# Side-chain substitutions in a minibinder for flagellar protein FliS

Target, the bacterial flagellar protein FliS: MMHNPMAYMANQAYRGTATTVPPLKAVSLLLGGTIISLQRSLAAQEAGRFEEGHEHLMKATAILRGLSHNLDFARGGDVAERLFQTYNALILASLKAYGRPHARPSFGRIIAGLTELREAWEFVDRTVRGGKPGPVDSARKS

Starting binder, 75 residues: SNLLDEKDLPPDEQKEDKEYRKKEKVAKKEVEKLIKKAKKAKSEKERQKIKKEIKAIMKDNPSLFFDYYPKLKAL

This is the structural model for those sequences.
Amino acid sequence: MMHNPMAYMANQAYRGTATTVPPLKAVSLLLGGTIISLQRSLAAQEAGRFEEGHEHLMKATAILRGLSHNLDFARGGDVAERLFQTYNALILASLKAYGRPHARPSFGRIIAGLTELREAWEFVDRTVRGGKPGPVDSARKS
Amino acid sequence: SNLLDEKDLPPDEQKEDKEYRKKEKVAKKEVEKLIKKAKKAKSEKERQKIKKEIKAIMKDNPSLFFDYYPKLKAL
């Protein structure tokens, strides 16, 4: 039914989560919160407020760990595994960049990756909700 | 994924990062020594003096906040 096989498999990666918010919208919102927290961490670092920056970073990594924890590997297969590795890599990259001379460009690259991931989830959400059942009328051969 | 392995940084970032890591390595050993000393402190005054010294080193080496800020707070 979906036009993008990756989008379909990504949708399956979280379908098993028990939440009142639709899973794809919840993931998109959480990725947005991660981006905001990373931006605040960077701003604090650049202002020399390293305690505040650390707190914002911990909030960002906690969101990513939550996203990783809620993956459904049985239903999501390879996509769930790739997401797991991506979240863990982003967590590690942000921790390794914190407080270093290259923090600004490194956080920028991490945020760009999260933005692309969020856009991919929003595309999946539109594809699933825009559902395009096959042309049933043409199948009626009338 | 190019997730910020130091060898994947542009050359100017690599040089600056390498110099910082040399300083960081020395500072990390000093912070660990001071944490052990603070755990053995016999007075709150002595412990707070050592904690202030640790924090000053961390301010000069901000990457150490990840590993050592929780430990500093627990002292």

The site on FliS combined a largely hydrophobic helical surface, including Phe50, His54, Ala93 and Leu95, with a loop running from Tyr98 to His102. The target's Glu51, Arg100 and Arg109 supplied charges. The binder approached with its N-terminal loop and mainly its first and third helices.

All structures and effects on binding here are a prediction model's presumably reasonable guesses, and none was measured. Each round altered the best design so far, the incumbent, and was compared with it.

## Round 1: lysine 59 to asparagine, phenylalanine 65 to tryptophan

In the starting binder, Lys59 in helix 2 grazed target Phe50, while Phe65 in helix 3 lay against target Phe50 and Glu51. Predicted affinity rose sharply, and the variant became the incumbent.

Asn59 settled against target Phe50, Trp65 added target His54, and binder Lys73 paired with target Glu51. The larger ring plausibly covered more surface, though either substitution could have contributed.

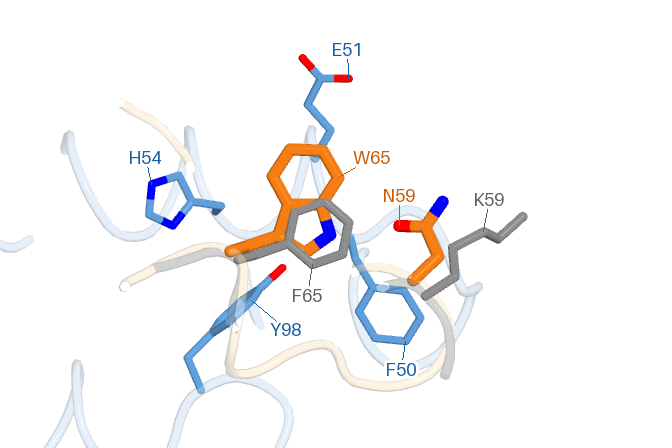
Phenylalanine 65 to tryptophan and lysine 59 to asparagine, with old side chains gray, new ones orange, and target Phe50, Glu51 and His54 blue. The close-ups each come from a single predicted structure, whose polar contacts are dashed; a bond that most other predictions lack is treated as absent in the text.

## Round 2: tryptophan 65 to glycine, tyrosine 69 to alanine

Binder Trp65 covered target Phe50, Glu51 and His54; one turn along, Tyr69 touched target His54 and hydrogen-bonded to Glu55. Predicted affinity fell steeply.

The variant could not be placed reliably on FliS. Removing both rings probably stripped away important packing, and glycine may also have destabilized the helix.

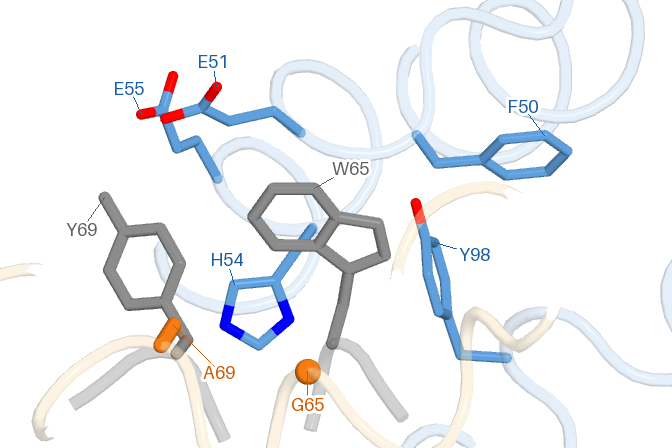
Tryptophan 65 to glycine and tyrosine 69 to alanine, laid onto the earlier pose beside target Phe50, His54 and Glu55.

## Round 3: asparagine 2 to glutamate, tyrosine 69 to asparagine

Asn2, in the binder's loop, had no steady partner, whereas Tyr69 met target His54 and Glu55. Modelled affinity held level, so the incumbent stayed.

Glu2 remained free, Asn69 hydrogen-bonded to target His54, and binder Lys73 formed a salt bridge with target Glu55. These polar contacts may have offset the missing ring.

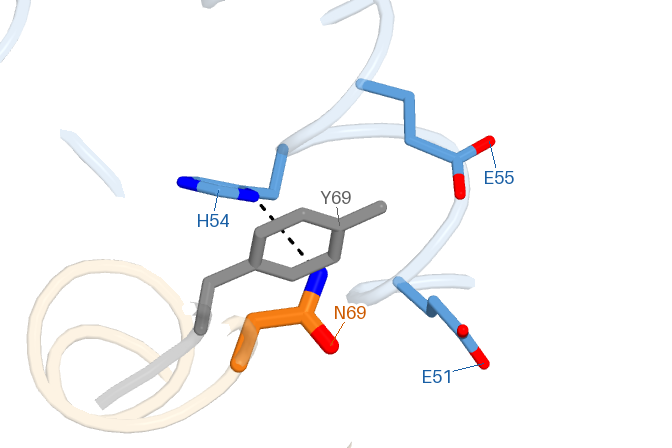
Tyrosine 69 to asparagine, near target Glu51, His54 and Glu55.

## Round 4: leucine 4 to aspartate, glutamate 24 to aspartate

The binder's Leu4 rested on target Ala93, and Glu24 in helix 1 paired with target Arg100. With these substitutions, predicted affinity fell.

Asp24 kept the salt bridge and binder Tyr20 gained a hydrogen bond to the target's Gly99 backbone, but Asp4 lost steady contact. A carboxylate, costly to remove from water, probably suited that nonpolar patch poorly.

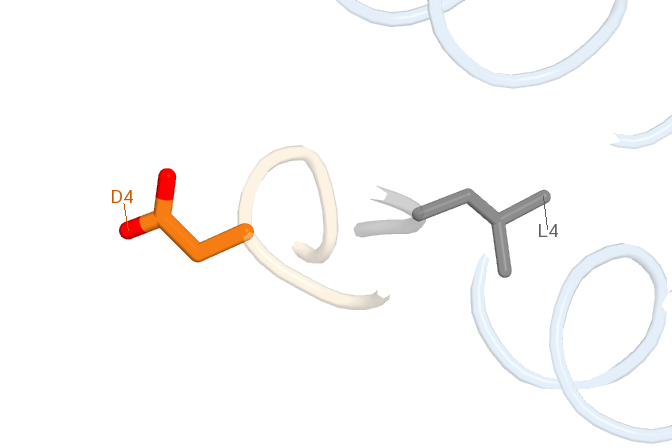
Leucine 4 to aspartate, with the old binder laid onto the new pose and no target residue close enough to draw.

## Round 5: leucine 3 to methionine, phenylalanine 66 to valine

Leu3 in the binder's loop touched target Ala93, and Phe66 in helix 3 touched target Leu95. A large rise in predicted affinity made this the new incumbent, with round 1's substitutions retained.

Both contacts survived, while Met3 also reached target Arg109 and Val66 met target Tyr98. Binder Lys73 lost its bridge to target Glu51. Flexible methionine and compact valine may have fitted better, but their contributions were not separated.

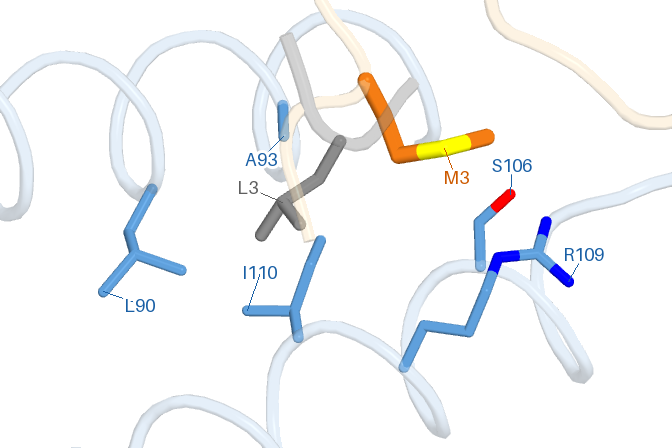
Leucine 3 to methionine, near target Ala93 and Arg109.

## Round 6: tyrosine 20 to phenylalanine, tyrosine 69 to isoleucine

Tyr20 in binder helix 1 lay against target Arg100 and Pro101, and Tyr69 against target His54. Computed affinity fell.

The new side chains kept the same partners, so the contacts did not explain the loss. Both positions gave up a polar group, which may have mattered.

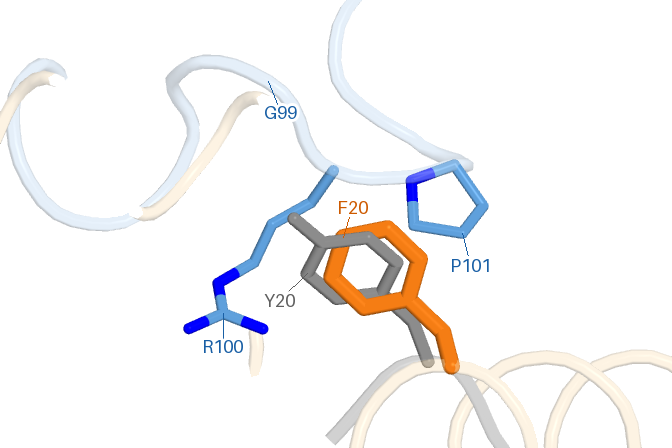
Tyrosine 20 to phenylalanine, beside target Gly99, Arg100 and Pro101.

## Round 7: glutamate 13 to leucine, serine 63 to tyrosine

Glu13 in binder helix 1 touched target His102 and Pro105 and formed a salt bridge with Arg109. Ser63 in helix 3 adjoined target Arg100. The result was a fall in predicted affinity.

Leu13 only brushed target His102. Tyr63 still met target Arg100, but binder Tyr20 no longer did, suggesting that the bulky ring disturbed local packing.

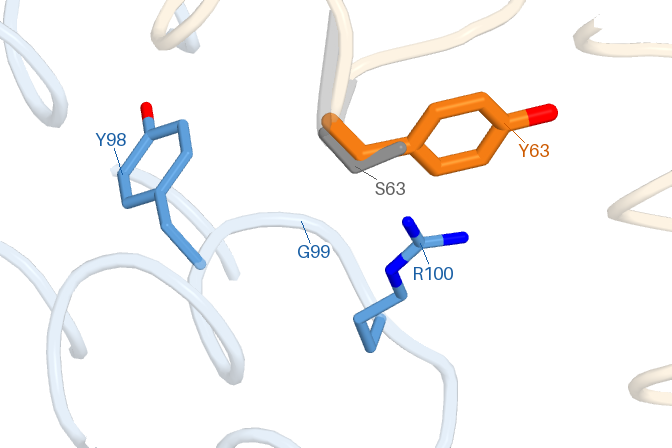
Serine 63 to tyrosine, beside target Tyr98, Gly99 and Arg100.

## Round 8: methionine 3 to valine, glutamate 13 to serine

Binder Met3 spanned target Ala93 and Arg109, while Glu13 engaged target His102, Pro105 and Arg109. Predicted affinity scarcely moved, and neither substitution was kept.

Val3 retained only target Arg109, and Ser13 had no steady partner. The Glu13 salt bridge thus appeared dispensable, pointing to Tyr63 as the likelier problem in round 7.

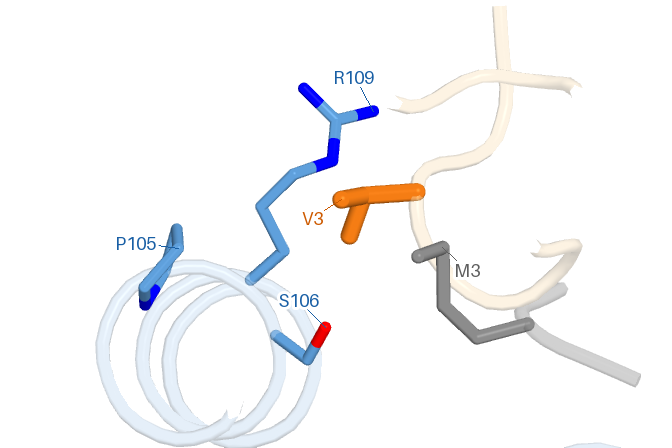
Methionine 3 to valine near target Pro105, Ser106 and Arg109, with the old binder laid onto the new pose.

## Round 9: asparagine 2 to tyrosine, proline 62 to isoleucine

Binder Asn2 was unengaged, while Pro62 in helix 3 nestled against target Phe50 and Gly99. Modelled affinity fell far below the incumbent's.

Yet Tyr2 reached target Leu90 and Gly113, Ile62 added target Tyr98, and binder Asp5 paired with target Lys96. These gains left the fall unexplained; perhaps proline's rigid backbone had helped position helix 3.

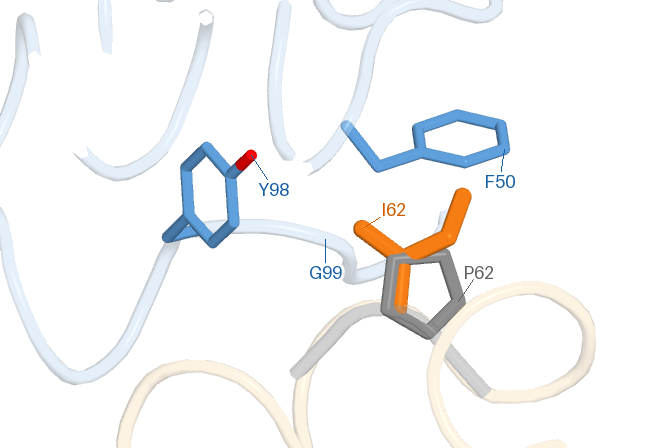
Proline 62 to isoleucine, near target Phe50, Tyr98 and Gly99.

## Round 10: methionine 3 to isoleucine, leucine 4 to phenylalanine

In the incumbent's loop, Met3 touched target Ala93 and Arg109, and Leu4 now lay on target Leu92. Predicted affinity was essentially unchanged, and the incumbent stood.

Ile3 merely grazed target Arg109, while Phe4 met target Leu90, Ala93 and Ile110. Packing gained at one position may have balanced packing lost at the other.

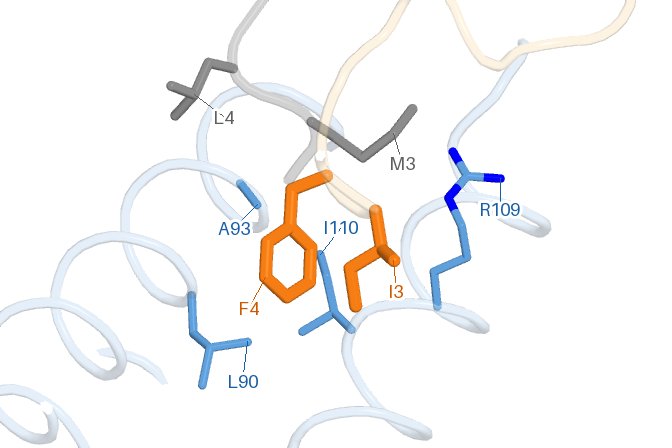
Leucine 4 to phenylalanine and methionine 3 to isoleucine near target Leu90, Ala93, Arg109 and Ile110, with the old binder laid onto the new pose.

## Round 11: aspartate 5 to serine, aspartate 17 to alanine

Binder Asp5 lacked a steady partner, but Asp17 in helix 1 paired with target Arg100 and hydrogen-bonded to His102. Computed affinity stayed about level, and the variant was set aside.

Ser5 remained free and Ala17 only brushed target Pro101. Binder Leu4 gained target Pro105 and Arg109, and binder Arg21 no longer sat near target Arg100, possibly compensating for the lost polar bonds.

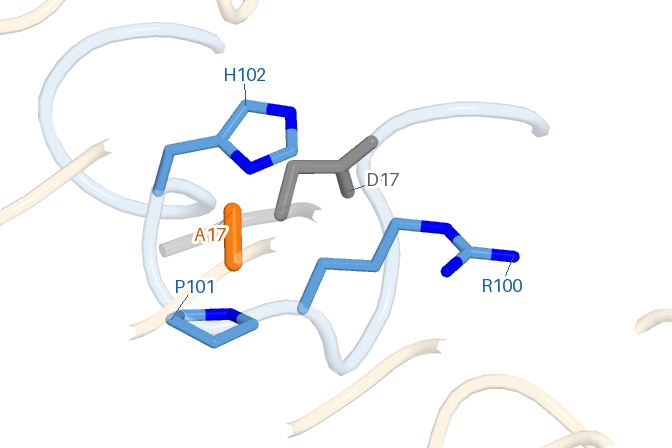
Aspartate 17 to alanine, beside target Arg100, Pro101 and His102.

## Round 12: leucine 4 to phenylalanine, arginine 21 to glutamine

Binder Leu4 touched target Leu92, and Arg21 in helix 1 sat near another positive charge, target Arg100. With little change in predicted affinity, the incumbent remained.

Phe4 met target Ala93 and Ile110, and neutral Gln21 skimmed target Arg100. Relieving the repulsion seemed to matter little, perhaps because water already screened it.

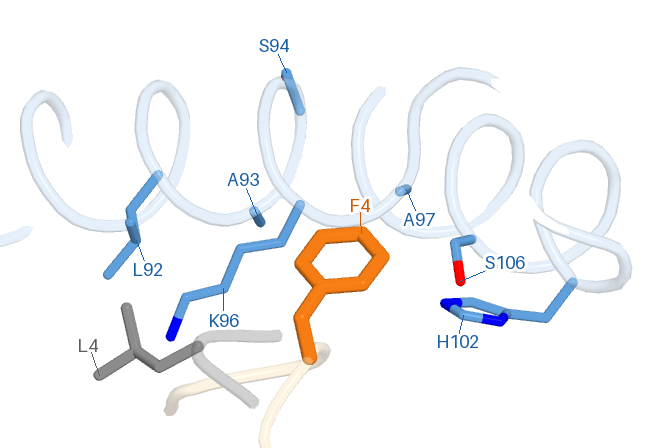
Leucine 4 to phenylalanine, near target Leu92 and Ala93.

## Round 13: arginine 21 to aspartate, tryptophan 65 to lysine

Binder Arg21 faced target Arg100. Trp65 covered target Phe50, Glu51 and His54, with a backbone hydrogen bond to the last. Predicted affinity fell heavily.

Asp21 and Lys65 formed salt bridges with target Arg100 and Glu51 respectively, and the binder's loop gained contacts. Lys65 still touched target Phe50 and His54, but the hydrogen bond vanished, as did binder Lys55's bridge to target Glu51. Charge pairing probably could not replace the broad indole ring.

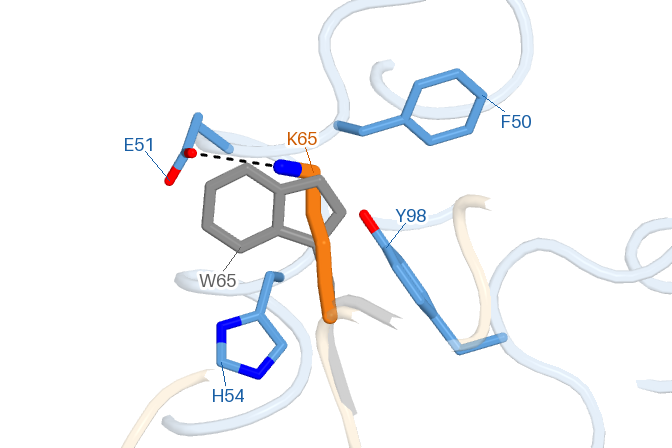
Tryptophan 65 to lysine, near target Phe50, Glu51 and His54.

## Round 14: lysine 55 to leucine, valine 66 to methionine

Lys55 in binder helix 2 paired with target Glu51, and Val66 sat against target Leu95 and Tyr98. Here modelled affinity fell.

Leu55 lost steady contact, while binder Tyr69 hydrogen-bonded to target Glu51. Met66 kept target Tyr98 but traded Leu95 for His54, Leu57 and Met58. Either the missing salt bridge or the longer side chain at 66 could have been responsible.

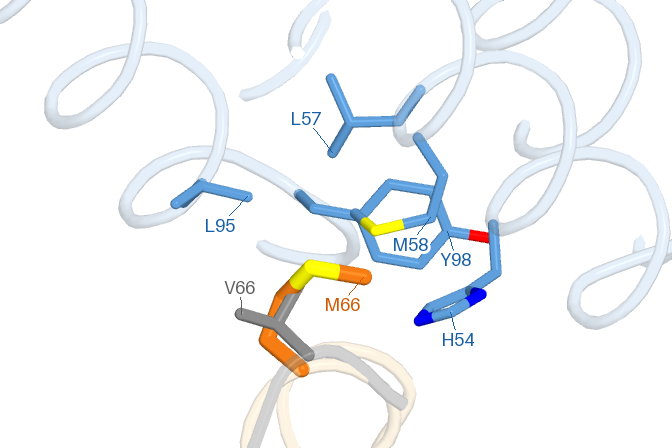
Valine 66 to methionine, among target His54, Leu57, Met58, Leu95 and Tyr98.

## Round 15: leucine 4 to phenylalanine, leucine 9 to methionine

These binder loop leucines touched target Leu92 and His102 respectively. Predicted affinity held steady, leaving the incumbent in place.

Met9 kept target His102, and Phe4 spread over target Leu90, Ala93, Arg109 and Ile110. The loop seemed to accept different hydrophobic shapes about equally.

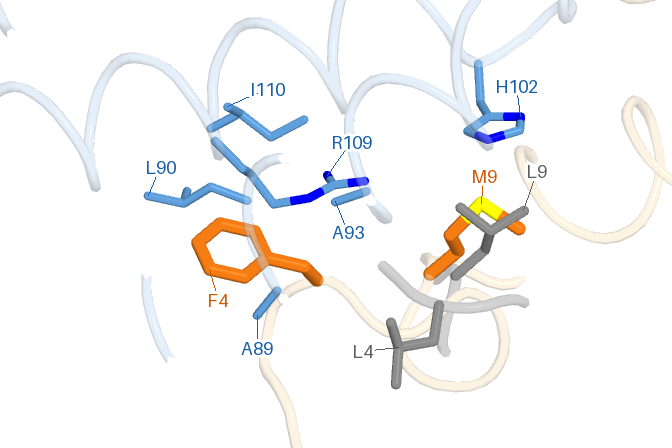
Leucine 4 to phenylalanine and leucine 9 to methionine near target Ala93, His102 and Ile110, with the old binder laid onto the new pose.

## Round 16: serine 1 to asparagine, leucine 4 to phenylalanine

The binder's terminal Ser1 made no lasting contact, and Leu4 rested on target Leu92. Computed affinity roughly matched that of the incumbent, which was retained.

Asn1 stayed free and Phe4 touched target Ala93. The ring's varying partners across rounds suggested a mobile loop without one snug pocket.

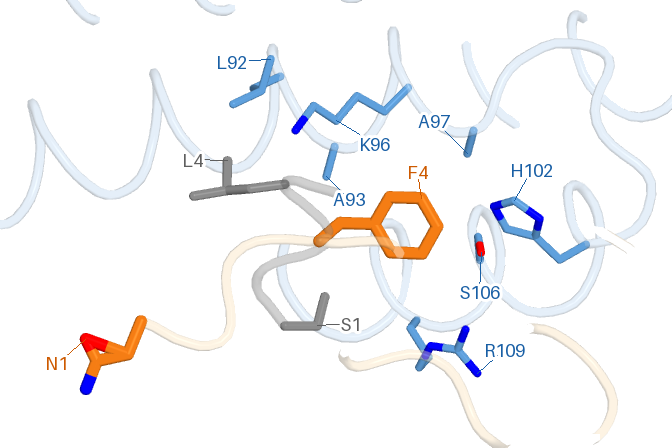
Leucine 4 to phenylalanine and serine 1 to asparagine, with target Leu92, Ala93 and Lys96.

## Round 17: glutamate 16 to phenylalanine, serine 63 to glutamate

Glu16 in binder helix 1 leaned on target Pro101, and Ser63 on target Arg100. Affinity was predicted to fall.

The binder shifted, Phe16 found no steady partner, and Glu63 touched target Arg100 without a salt bridge. Target His102 lost its contact with binder Leu9 and its hydrogen bond to Asp17. Extra bulk at either position may have displaced the binder.

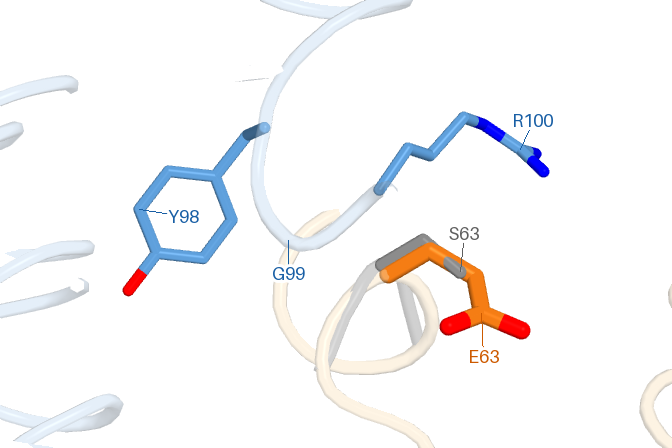
Serine 63 to glutamate, beside target Tyr98, Gly99 and Arg100.

## Round 18: leucine 9 to asparagine, valine 66 to alanine

Binder Leu9 lay against target His102, and Val66 against target Leu95 and Tyr98. Predicted affinity fell for this pair.

Asn9 instead hydrogen-bonded to target Arg109, and Ala66 only skimmed target His54, Leu95 and Tyr98. Lost hydrophobic packing probably outweighed new contacts from binder Leu4 and Trp65 to target Leu90 and Tyr98 respectively.

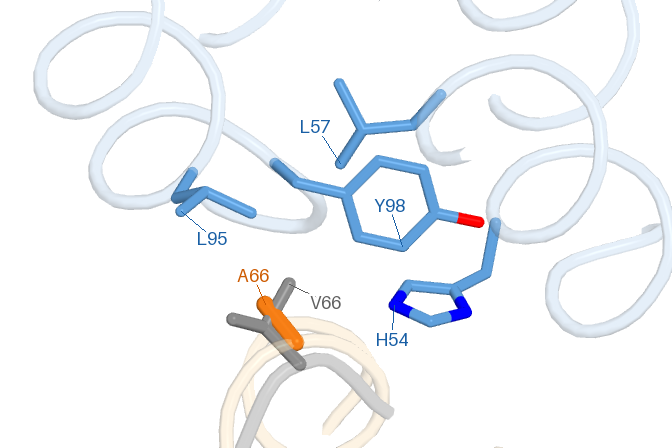
Valine 66 to alanine, near target His54, Leu95 and Tyr98.

## The final design and the target's preferences

The best design overall came from round 5, with predicted affinity far above the start. It carried leucine 3 to methionine, lysine 59 to asparagine, phenylalanine 65 to tryptophan and phenylalanine 66 to valine.

Final sequence: SNMLDEKDLPPDEQKEDKEYRKKEKVAKKEVEKLIKKAKKAKSEKERQKIKKEIKAIMNDNPSLWVDYYPKLKAL

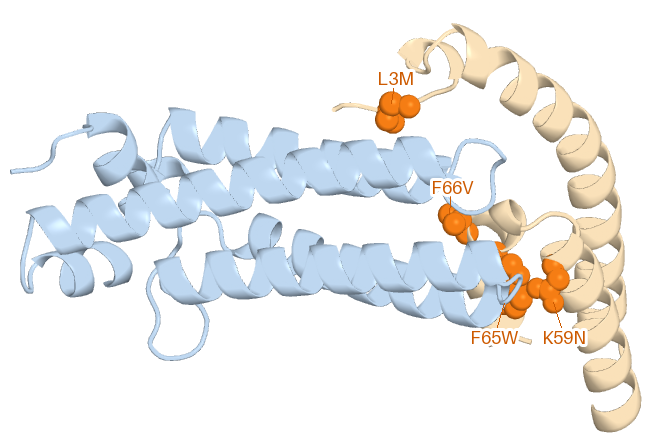
The whole final complex, with the target pale blue, the binder pale orange and side chains that differ from the start as orange spheres.

Because substitutions came in pairs, preferences at single positions remain inferences. The predictions favored an interface carried by binder helix 3: proline at 62, a small residue at 63, tryptophan at 65 over target Phe50, Glu51 and His54, and a compact hydrophobe at 66 against target Leu95 and Tyr98. Variants with phenylalanine, methionine or alanine at 66 all ranked below the best design, with its valine.

In support, the predictions favored hydrophobic residues at binder positions 3, 4 and 9, with latitude in shape, and keeping Glu16, Tyr20 and Lys55. Position 69 accepted tyrosine or asparagine, and the charges at 13, 17 and 21 appeared replaceable. They argued against aspartate at 4, isoleucine at 62, bulk at 63 and losing the ring at 65, even in exchange for new salt bridges.